The binder covered a surface of the bacterial 16S rRNA methyltransferase RsmD made up of an exposed strand, the helices near it and their connecting loops. It was an antibody Fv with a heavy chain (HC) and a light chain (LC), each numbered sequentially.

Target sequence: MRVISGLCKGRKLVKLSGSQIRPTSDRTRESIFNILGQKVKKAKVLDLFAGTGALGIEALSRGACHTTFVDISCGIIHQNVKLCSFEEKAMVICCDIIKENIPVGLNEHRFDIVFIDPPYGKGYIEITFQKELFTDLINDNCIIIAEQSCKEDLQIKLPTLDIYRQKKYSKTNIYFIKKI

Starting design: VH: QVQLLESGGKLVKPGGSLRLSCAASGFTIRYYNMIWIRQAPGKGLEWISYISYYLDRTIYADSLMGRFTISRDNAKNSLYLQMNSLRTEDTAVYYCARAGYIYSSVIVSFRVIDHWGQGTLVTVSS VL: DIVMTQSPLSLPVTPGEPASISCRSSQSLEKDGYFNLLEWYLQKPGQSPQLLIYLASNRASGVPDRFSGSGSGTDFTLKISRVEAEDAGVYYCMQSLEPPYTFGGGTKVEIK

Backbone model:
């Protein structure tokens, strides 16, 4: 897995070991960032269930000004941020999002882009949306990108969020979600 | 300004009960893990109880299980410690503390005890 | 529970001289192959504890650079390069790897 475009194009990232976290494919990342386009420039990014940090790092490489990474395991994200020299634009928070609330953004970030790419089949996207203060972490123009197995169907029960675009691949669905 | 203010410490007889309070200001208690720590006179620090901000899960030091109960009231922004069956070895200054993430100067953050109250003295004596 | 052992118990120091405090844990405090979940606290006379060092080596906000933490796994050290009068008090290490969080027995630093 490597950075596709931008400041760190071609940089090979450290991969996860084990079966609990599946990294987003290069093809899927390229598609997401083609859709995001110029919105990435100077964006404040939140990468939930960050895994290797590939999504948040790609955003930084394409001109995002900051990424906060959240995952239960932070060692690989830390290494990859350092490999790409993004230490000054990154914050890595070691948190179990399922068992804990999402940390309040004490860095005063109201995020412009949020990635949500949890393990499949566990309803973790819906749980994330129901976390207290989640909508307070995002600005009014925020784009939320959620990845889910093609065997699932995302149901948003919050009146403040709406799916406005969906992309289907052979094994995955990518949902683009906005604040109403 | 983050502040934690303990109250309720006093002299009680062995076997008695006492409830300690901790009023928080400058932050919202419900988003932090909250902790009671005690220090017997002339002795070191002893962690005694912890309440998670998510689902109010509680953990106690083994020697205190069953006698003490930690709780919080998010509407009052306050933490409590109910102490029952008090013993002379429970004589200590009791500190309220919070555990949260440090967001400045560091690219990786773990939950850390970053603020302590002033403490309240509990004396258990016949 | 993880047992934390500090040495020395008492450390008299002449102002301007270095000080070194050792902390050992009964098991590794390493997480994710990289981070050491060990904190240092200072309790000045008549005060509550205050955070000095987190993640073994990071200084908390407002802590002077004469304080440094080092070590990994089970062995950790706090150093004061040039002790000042205001540094007097009891220093505690604490593991933050898993509840119950546990403290070392403390090291009393006295200024001579």

All structures were modelled, and the effect of each swap on binding was computed rather than measured. At the start, CDR-H3 lay along the target strand at Met91 to Cys94, CDR-L1 met the helix bearing Cys74 and His78, and CDR-H1 and CDR-H2 reached toward Glu132 and Glu100. Residues without an HC or LC label belong to the target.

The first step combined HC F110Y with LC Y34E, and predicted affinity fell sharply. HC Phe110 had packed against Cys94, and LC Tyr34 against His78, but the variant could not be placed reliably on the target. Either the added hydroxyl or the exchange of a ring for a charge may have been responsible. The starting design remained the running best.

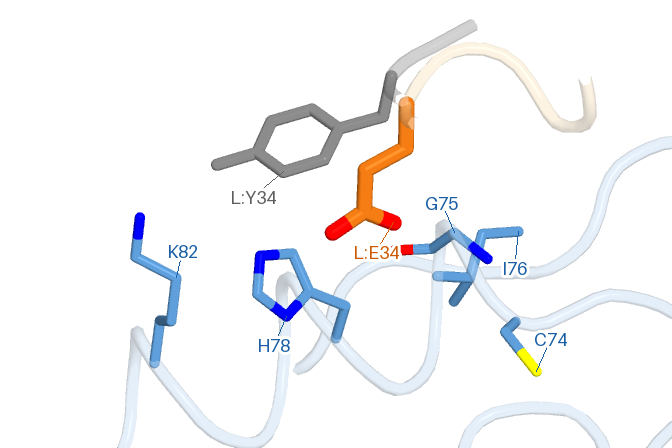
LC Y34E is overlaid on the earlier pose near Cys74, Gly75 and His78, with the old side chain gray, the new one orange and target residues blue. Each close-up shows one of several predicted models, with close polar atoms joined by dashes; the discussion ignores those that don't recur across predictions.

HC Y31D with HC S109I also brought a large fall in predicted affinity. HC Tyr31 had covered Val104 and Leu133, hydrophobic residues that are poor partners for aspartate. HC Ser109 had formed backbone hydrogen bonds with Val92 and Cys94, a pairing that bulky isoleucine might crowd. No dependable pose remained to distinguish these explanations.

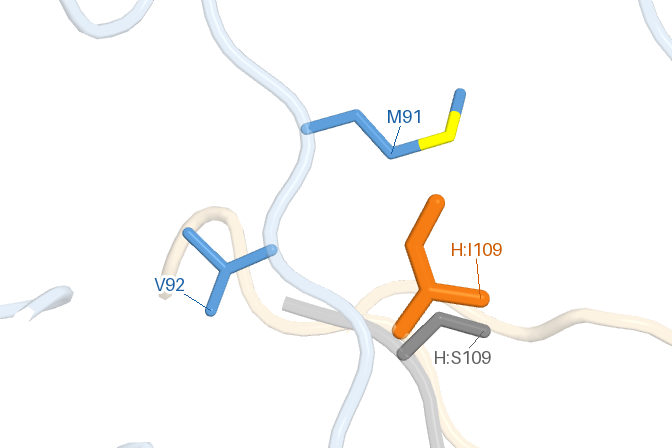
HC S109I is shown beside Met91 and Val92.

Next came HC Y54R and HC Y101N, with which predicted affinity dropped steeply. HC Tyr54 in CDR-H2 had rested on Lys99 and Glu100. HC Tyr101 in CDR-H3 had packed against Ile93 and Pro103 while hydrogen bonding to Glu100 and the Cys94 backbone. Asparagine probably could not span those partners, although both rings went together and the resulting pose was uncertain.

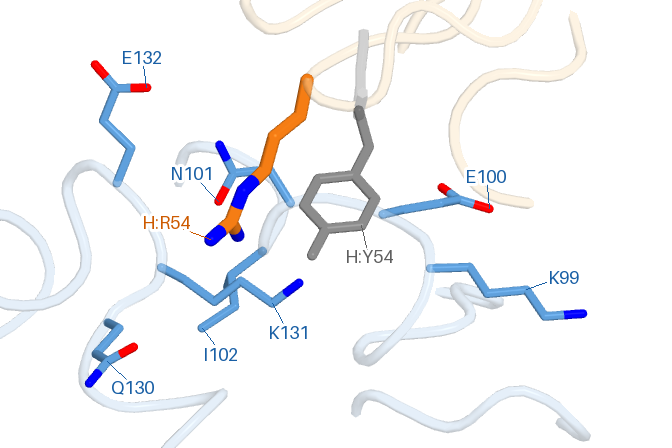
HC Y54R is overlaid on the earlier pose near Lys99, Glu100 and Lys131.

The single swap HC R111K left predicted affinity essentially unchanged. Lysine kept the salt bridge to Glu100, suggesting that either long, positive side chain could serve at this CDR-H3 position. Elsewhere, LC Asp32 gained contact with Gly75 and HC Arg30 lost its packing on Glu132. The running best retained arginine.

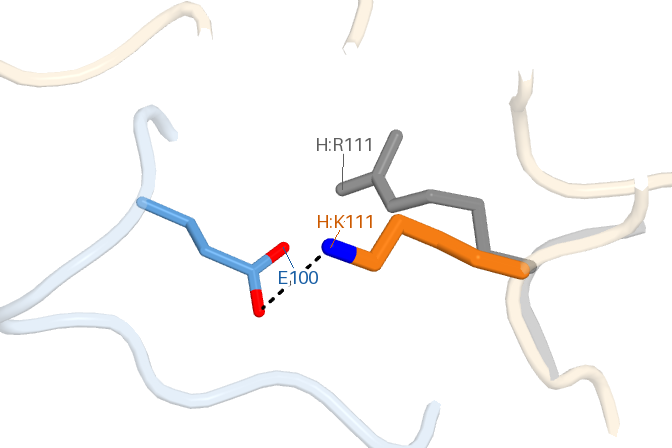
HC R111K is shown with Glu100.

With LC F35S alone, predicted affinity fell a long way. The phenyl ring in CDR-L1 had lain across Cys74, Gly75 and His78, and without it no convincing complex emerged. Glycine leaves an open patch on a helix, which a flat ring can cover and a small, polar serine presumably could not.

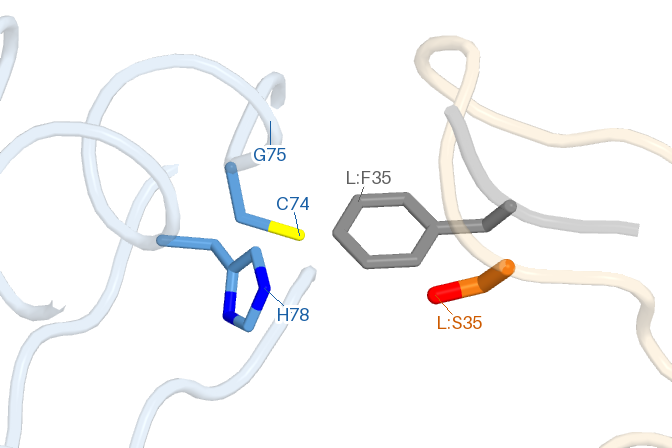
LC F35S is shown with Cys74, Gly75 and His78.

The following step paired HC F110V with LC K31Y, and predicted affinity rose. Valine preserved the packing on Cys94 with less bulk. LC Lys31 had only grazed Ile72, whereas tyrosine hydrogen bonded to its backbone. LC Asp32 also gained a hydrogen bond to the Gly75 backbone and lost one to Ser73, while HC Tyr54 stopped packing on Glu100 and HC Val108 on Val92. The new tyrosine contact was a plausible source of the gain, but neither swap was tested alone. Both entered the running best.

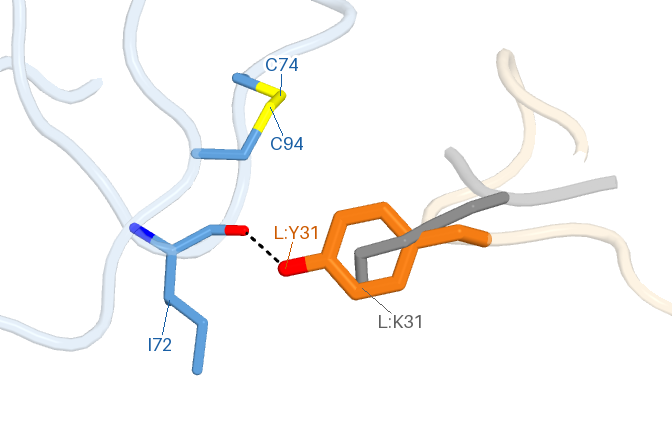
LC K31Y is shown with Ile72, Cys74 and Cys94.

On that background, HC Y31L with HC Y54R lowered predicted affinity greatly and left the pose in doubt. The two tyrosines had been packing on Leu133 and Lys99, respectively. Leucine kept hydrophobic character but lacked the ring's breadth, and arginine may have been repelled by Lys99. Either could have accounted for the fall.

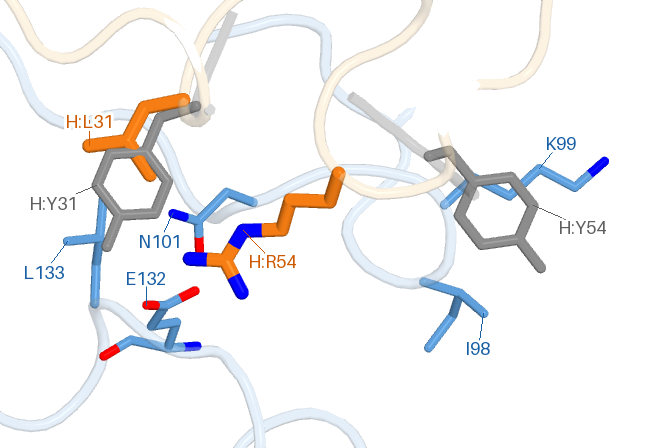
HC Y31L and HC Y54R are overlaid on the earlier pose near Lys99, Glu132 and Leu133.

A large fall in predicted affinity followed HC Y31K with HC V110T. The binder shifted, so that HC Lys31 packed on Val104 instead of Leu133, and HC Thr110 on Pro103 instead of Cys94. HC Tyr54 gained contacts with Glu100 and Lys131, but HC Tyr101 lost its hold on Ile93 and Glu100, and HC Tyr103 left Gly105. Both swaps added polarity at hydrophobic contacts, which may have displaced CDR-H3.

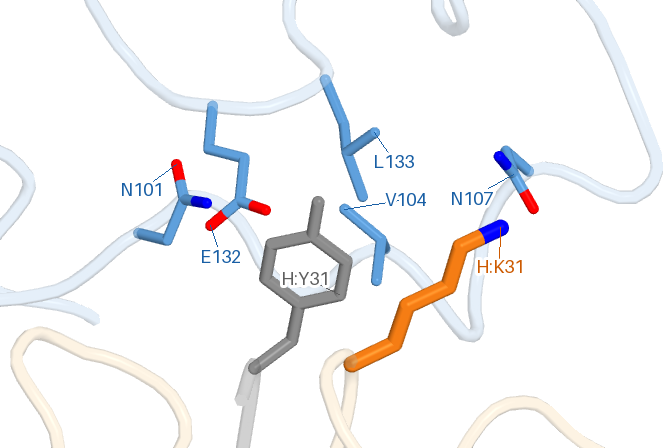
HC Y31K is shown with Val104, Glu132 and Leu133.

HC Y101D was then tried by itself, and predicted affinity fell heavily, with no credible pose. The tyrosine had joined packing on Ile93 and Pro103 to hydrogen bonds with Cys94 and Glu100. Aspartate offered neither the ring nor the hydroxyl, and probably put negative charge close to Glu100. This step isolated the importance of HC Tyr101.

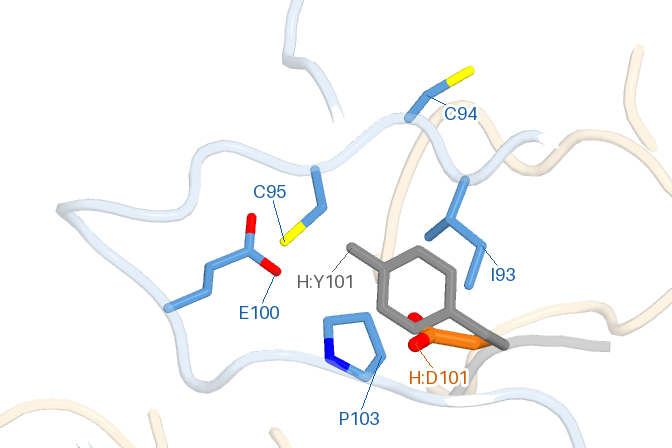
HC Y101D is overlaid on the earlier pose near Ile93, Cys94, Glu100 and Pro103.

Another single swap, LC D32G, sent predicted affinity far down. The aspartate had hydrogen bonded to the backbone of Cys74 and Gly75, where a carboxylate could cap the start of the helix. Glycine removed that group and may also have loosened CDR-L1. The variant found no well-defined position on the target.

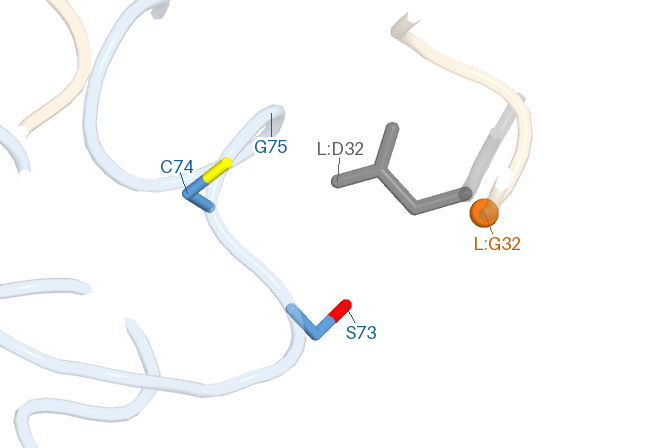
LC D32G is overlaid on the earlier pose near Ser73, Cys74 and Gly75.

For HC Y54W with LC Y34T, predicted affinity fell, though less steeply. Tryptophan extended the packing from Lys99 to Glu100 and Lys131 and hydrogen bonded to the Ile98 backbone. New hydrogen bonds also linked HC Tyr53 to Asn101 and LC Asp32 to Ser73. However, LC Tyr34 had by then been covering Gly75, Ile76 and Gln79, with a hydrogen bond to Gln79, and threonine merely brushed Gly75. That loss seemed to outweigh the gains, although the swaps were not separated.

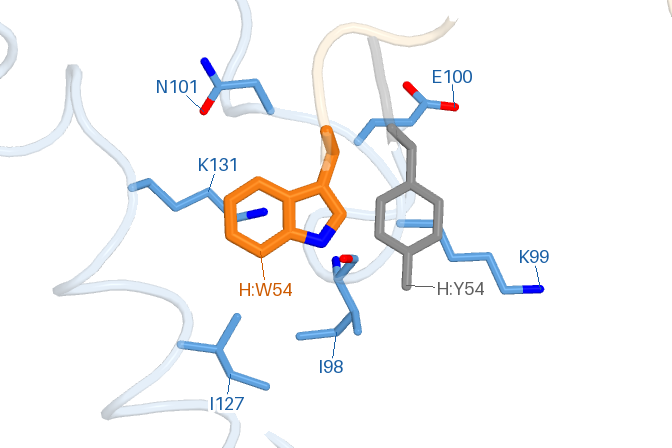
HC Y54W is shown with Ile98, Lys99, Glu100 and Lys131.

HC Y101F together with HC I107D caused predicted affinity to plunge. Phenylalanine kept the ring but lacked the hydroxyl for hydrogen bonding to Glu100. HC Ile107 had packed on His78 and Glu87 while pairing with the Val92 backbone, so aspartate risked repulsion from Glu87. With two swaps and no trustworthy pose, the cost of losing the hydroxyl remained unknown.

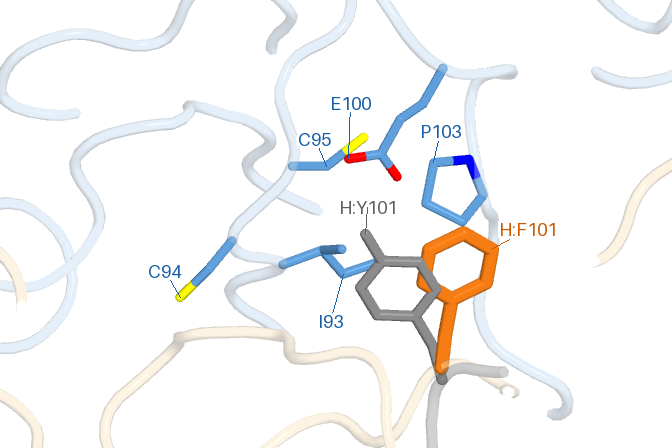
HC Y101F is overlaid on the earlier pose near Ile93, Glu100 and Pro103.

Two CDR-H3 swaps, HC Y103W and HC V108L, reduced predicted affinity severely. HC Tyr103 had nestled among Met91, Ile93, Pro103, Gly105 and Leu106, and HC Val108 had touched His78. The replacements were chemically similar but larger, and the binder no longer settled reliably, suggesting limited room at one or both sites.

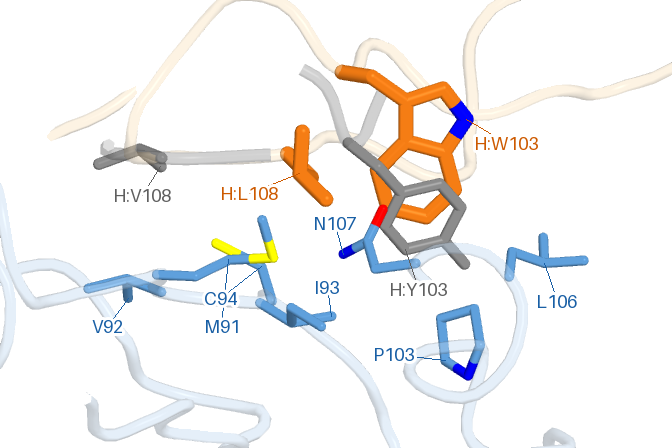
HC Y103W and HC V108L are shown with Met91, Val92, Ile93 and Leu106.

Predicted affinity after HC I107R and HC R111H was far lower, and the pose was again unresolved. Arginine might have complemented Glu87, but like the earlier aspartate it replaced a branched hydrophobic side chain beside the strand with a charged one. Histidine, shorter and mostly neutral, was unlikely to keep the Glu100 salt bridge that lysine had preserved. Neither swap could be singled out.

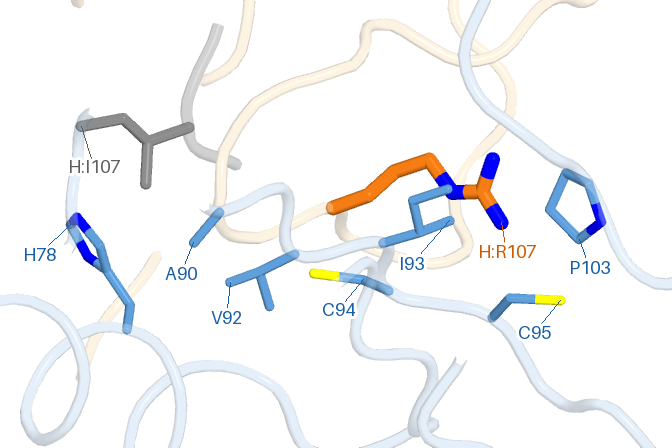
HC I107R is overlaid on the earlier pose near His78, Ala90 and Val92.

With HC Y53N in CDR-H2, predicted affinity rose. The tyrosine had packed on Glu100 and Asn101, whereas HC Asn53 hydrogen bonded to Asn101 through its own backbone, and HC Tyr54 regained its packing on Glu100. The smaller side chain may have let the loop sit more comfortably against this polar surface. The swap joined the running best.

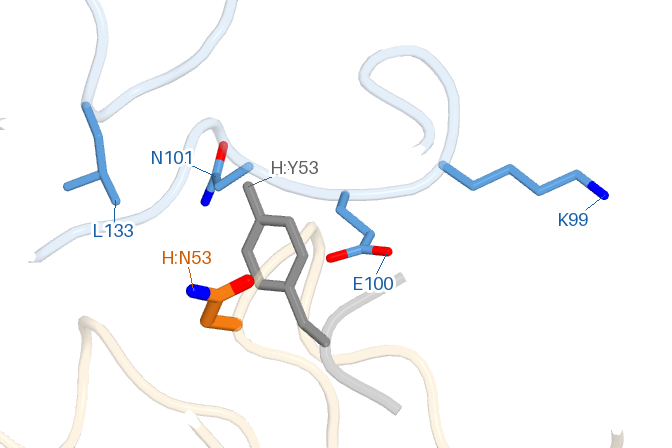
HC Y53N is shown with Lys99, Glu100 and Asn101.

The best design overall therefore carried HC Y53N, HC F110V and LC K31Y. Its predicted affinity was far above that of the start, and its interface was modelled with confidence.

Final design: VH: QVQLLESGGKLVKPGGSLRLSCAASGFTIRYYNMIWIRQAPGKGLEWISYISNYLDRTIYADSLMGRFTISRDNAKNSLYLQMNSLRTEDTAVYYCARAGYIYSSVIVSVRVIDHWGQGTLVTVSS VL: DIVMTQSPLSLPVTPGEPASISCRSSQSLEYDGYFNLLEWYLQKPGQSPQLLIYLASNRASGVPDRFSGSGSGTDFTLKISRVEAEDAGVYYCMQSLEPPYTFGGGTKVEIK

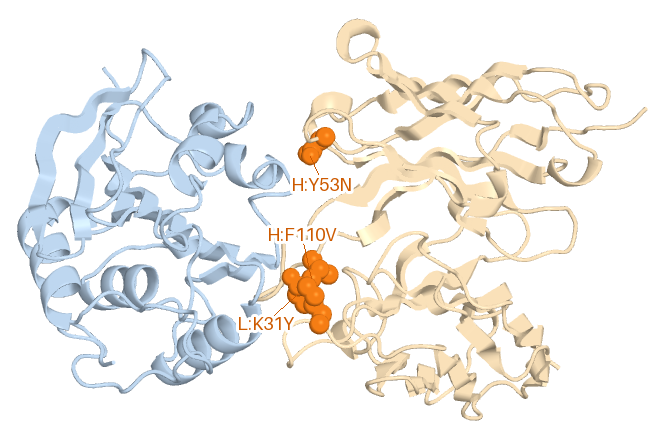
The final complex is shown with the target pale blue, the binder pale orange and the side chains that differ from the start as orange spheres.

The predictions favored a binder that paired its backbone with Val92 and Cys94, through HC Ile107 and HC Ser109, and anchored itself on either side. Single swaps gave the clearest support to HC Tyr101 over Ile93 and Pro103, the ring of LC Phe35 on the helix, and the LC Asp32 carboxylate at the helix start. Small or short polar replacements at these positions were strongly disfavored. Glu100 was served equally by arginine or lysine at HC 111, and asparagine was preferred to tyrosine at HC 53.

Evidence from paired swaps was less certain. It favored tyrosine at LC 31, LC 34, HC 31 and HC 103, an aromatic ring at HC 54, and a compact hydrophobic residue at HC 110. The changes to avoid, on these predictions, were charge at HC 31 or HC 107, arginine beside Lys99, and extra bulk where CDR-H3 met the strand.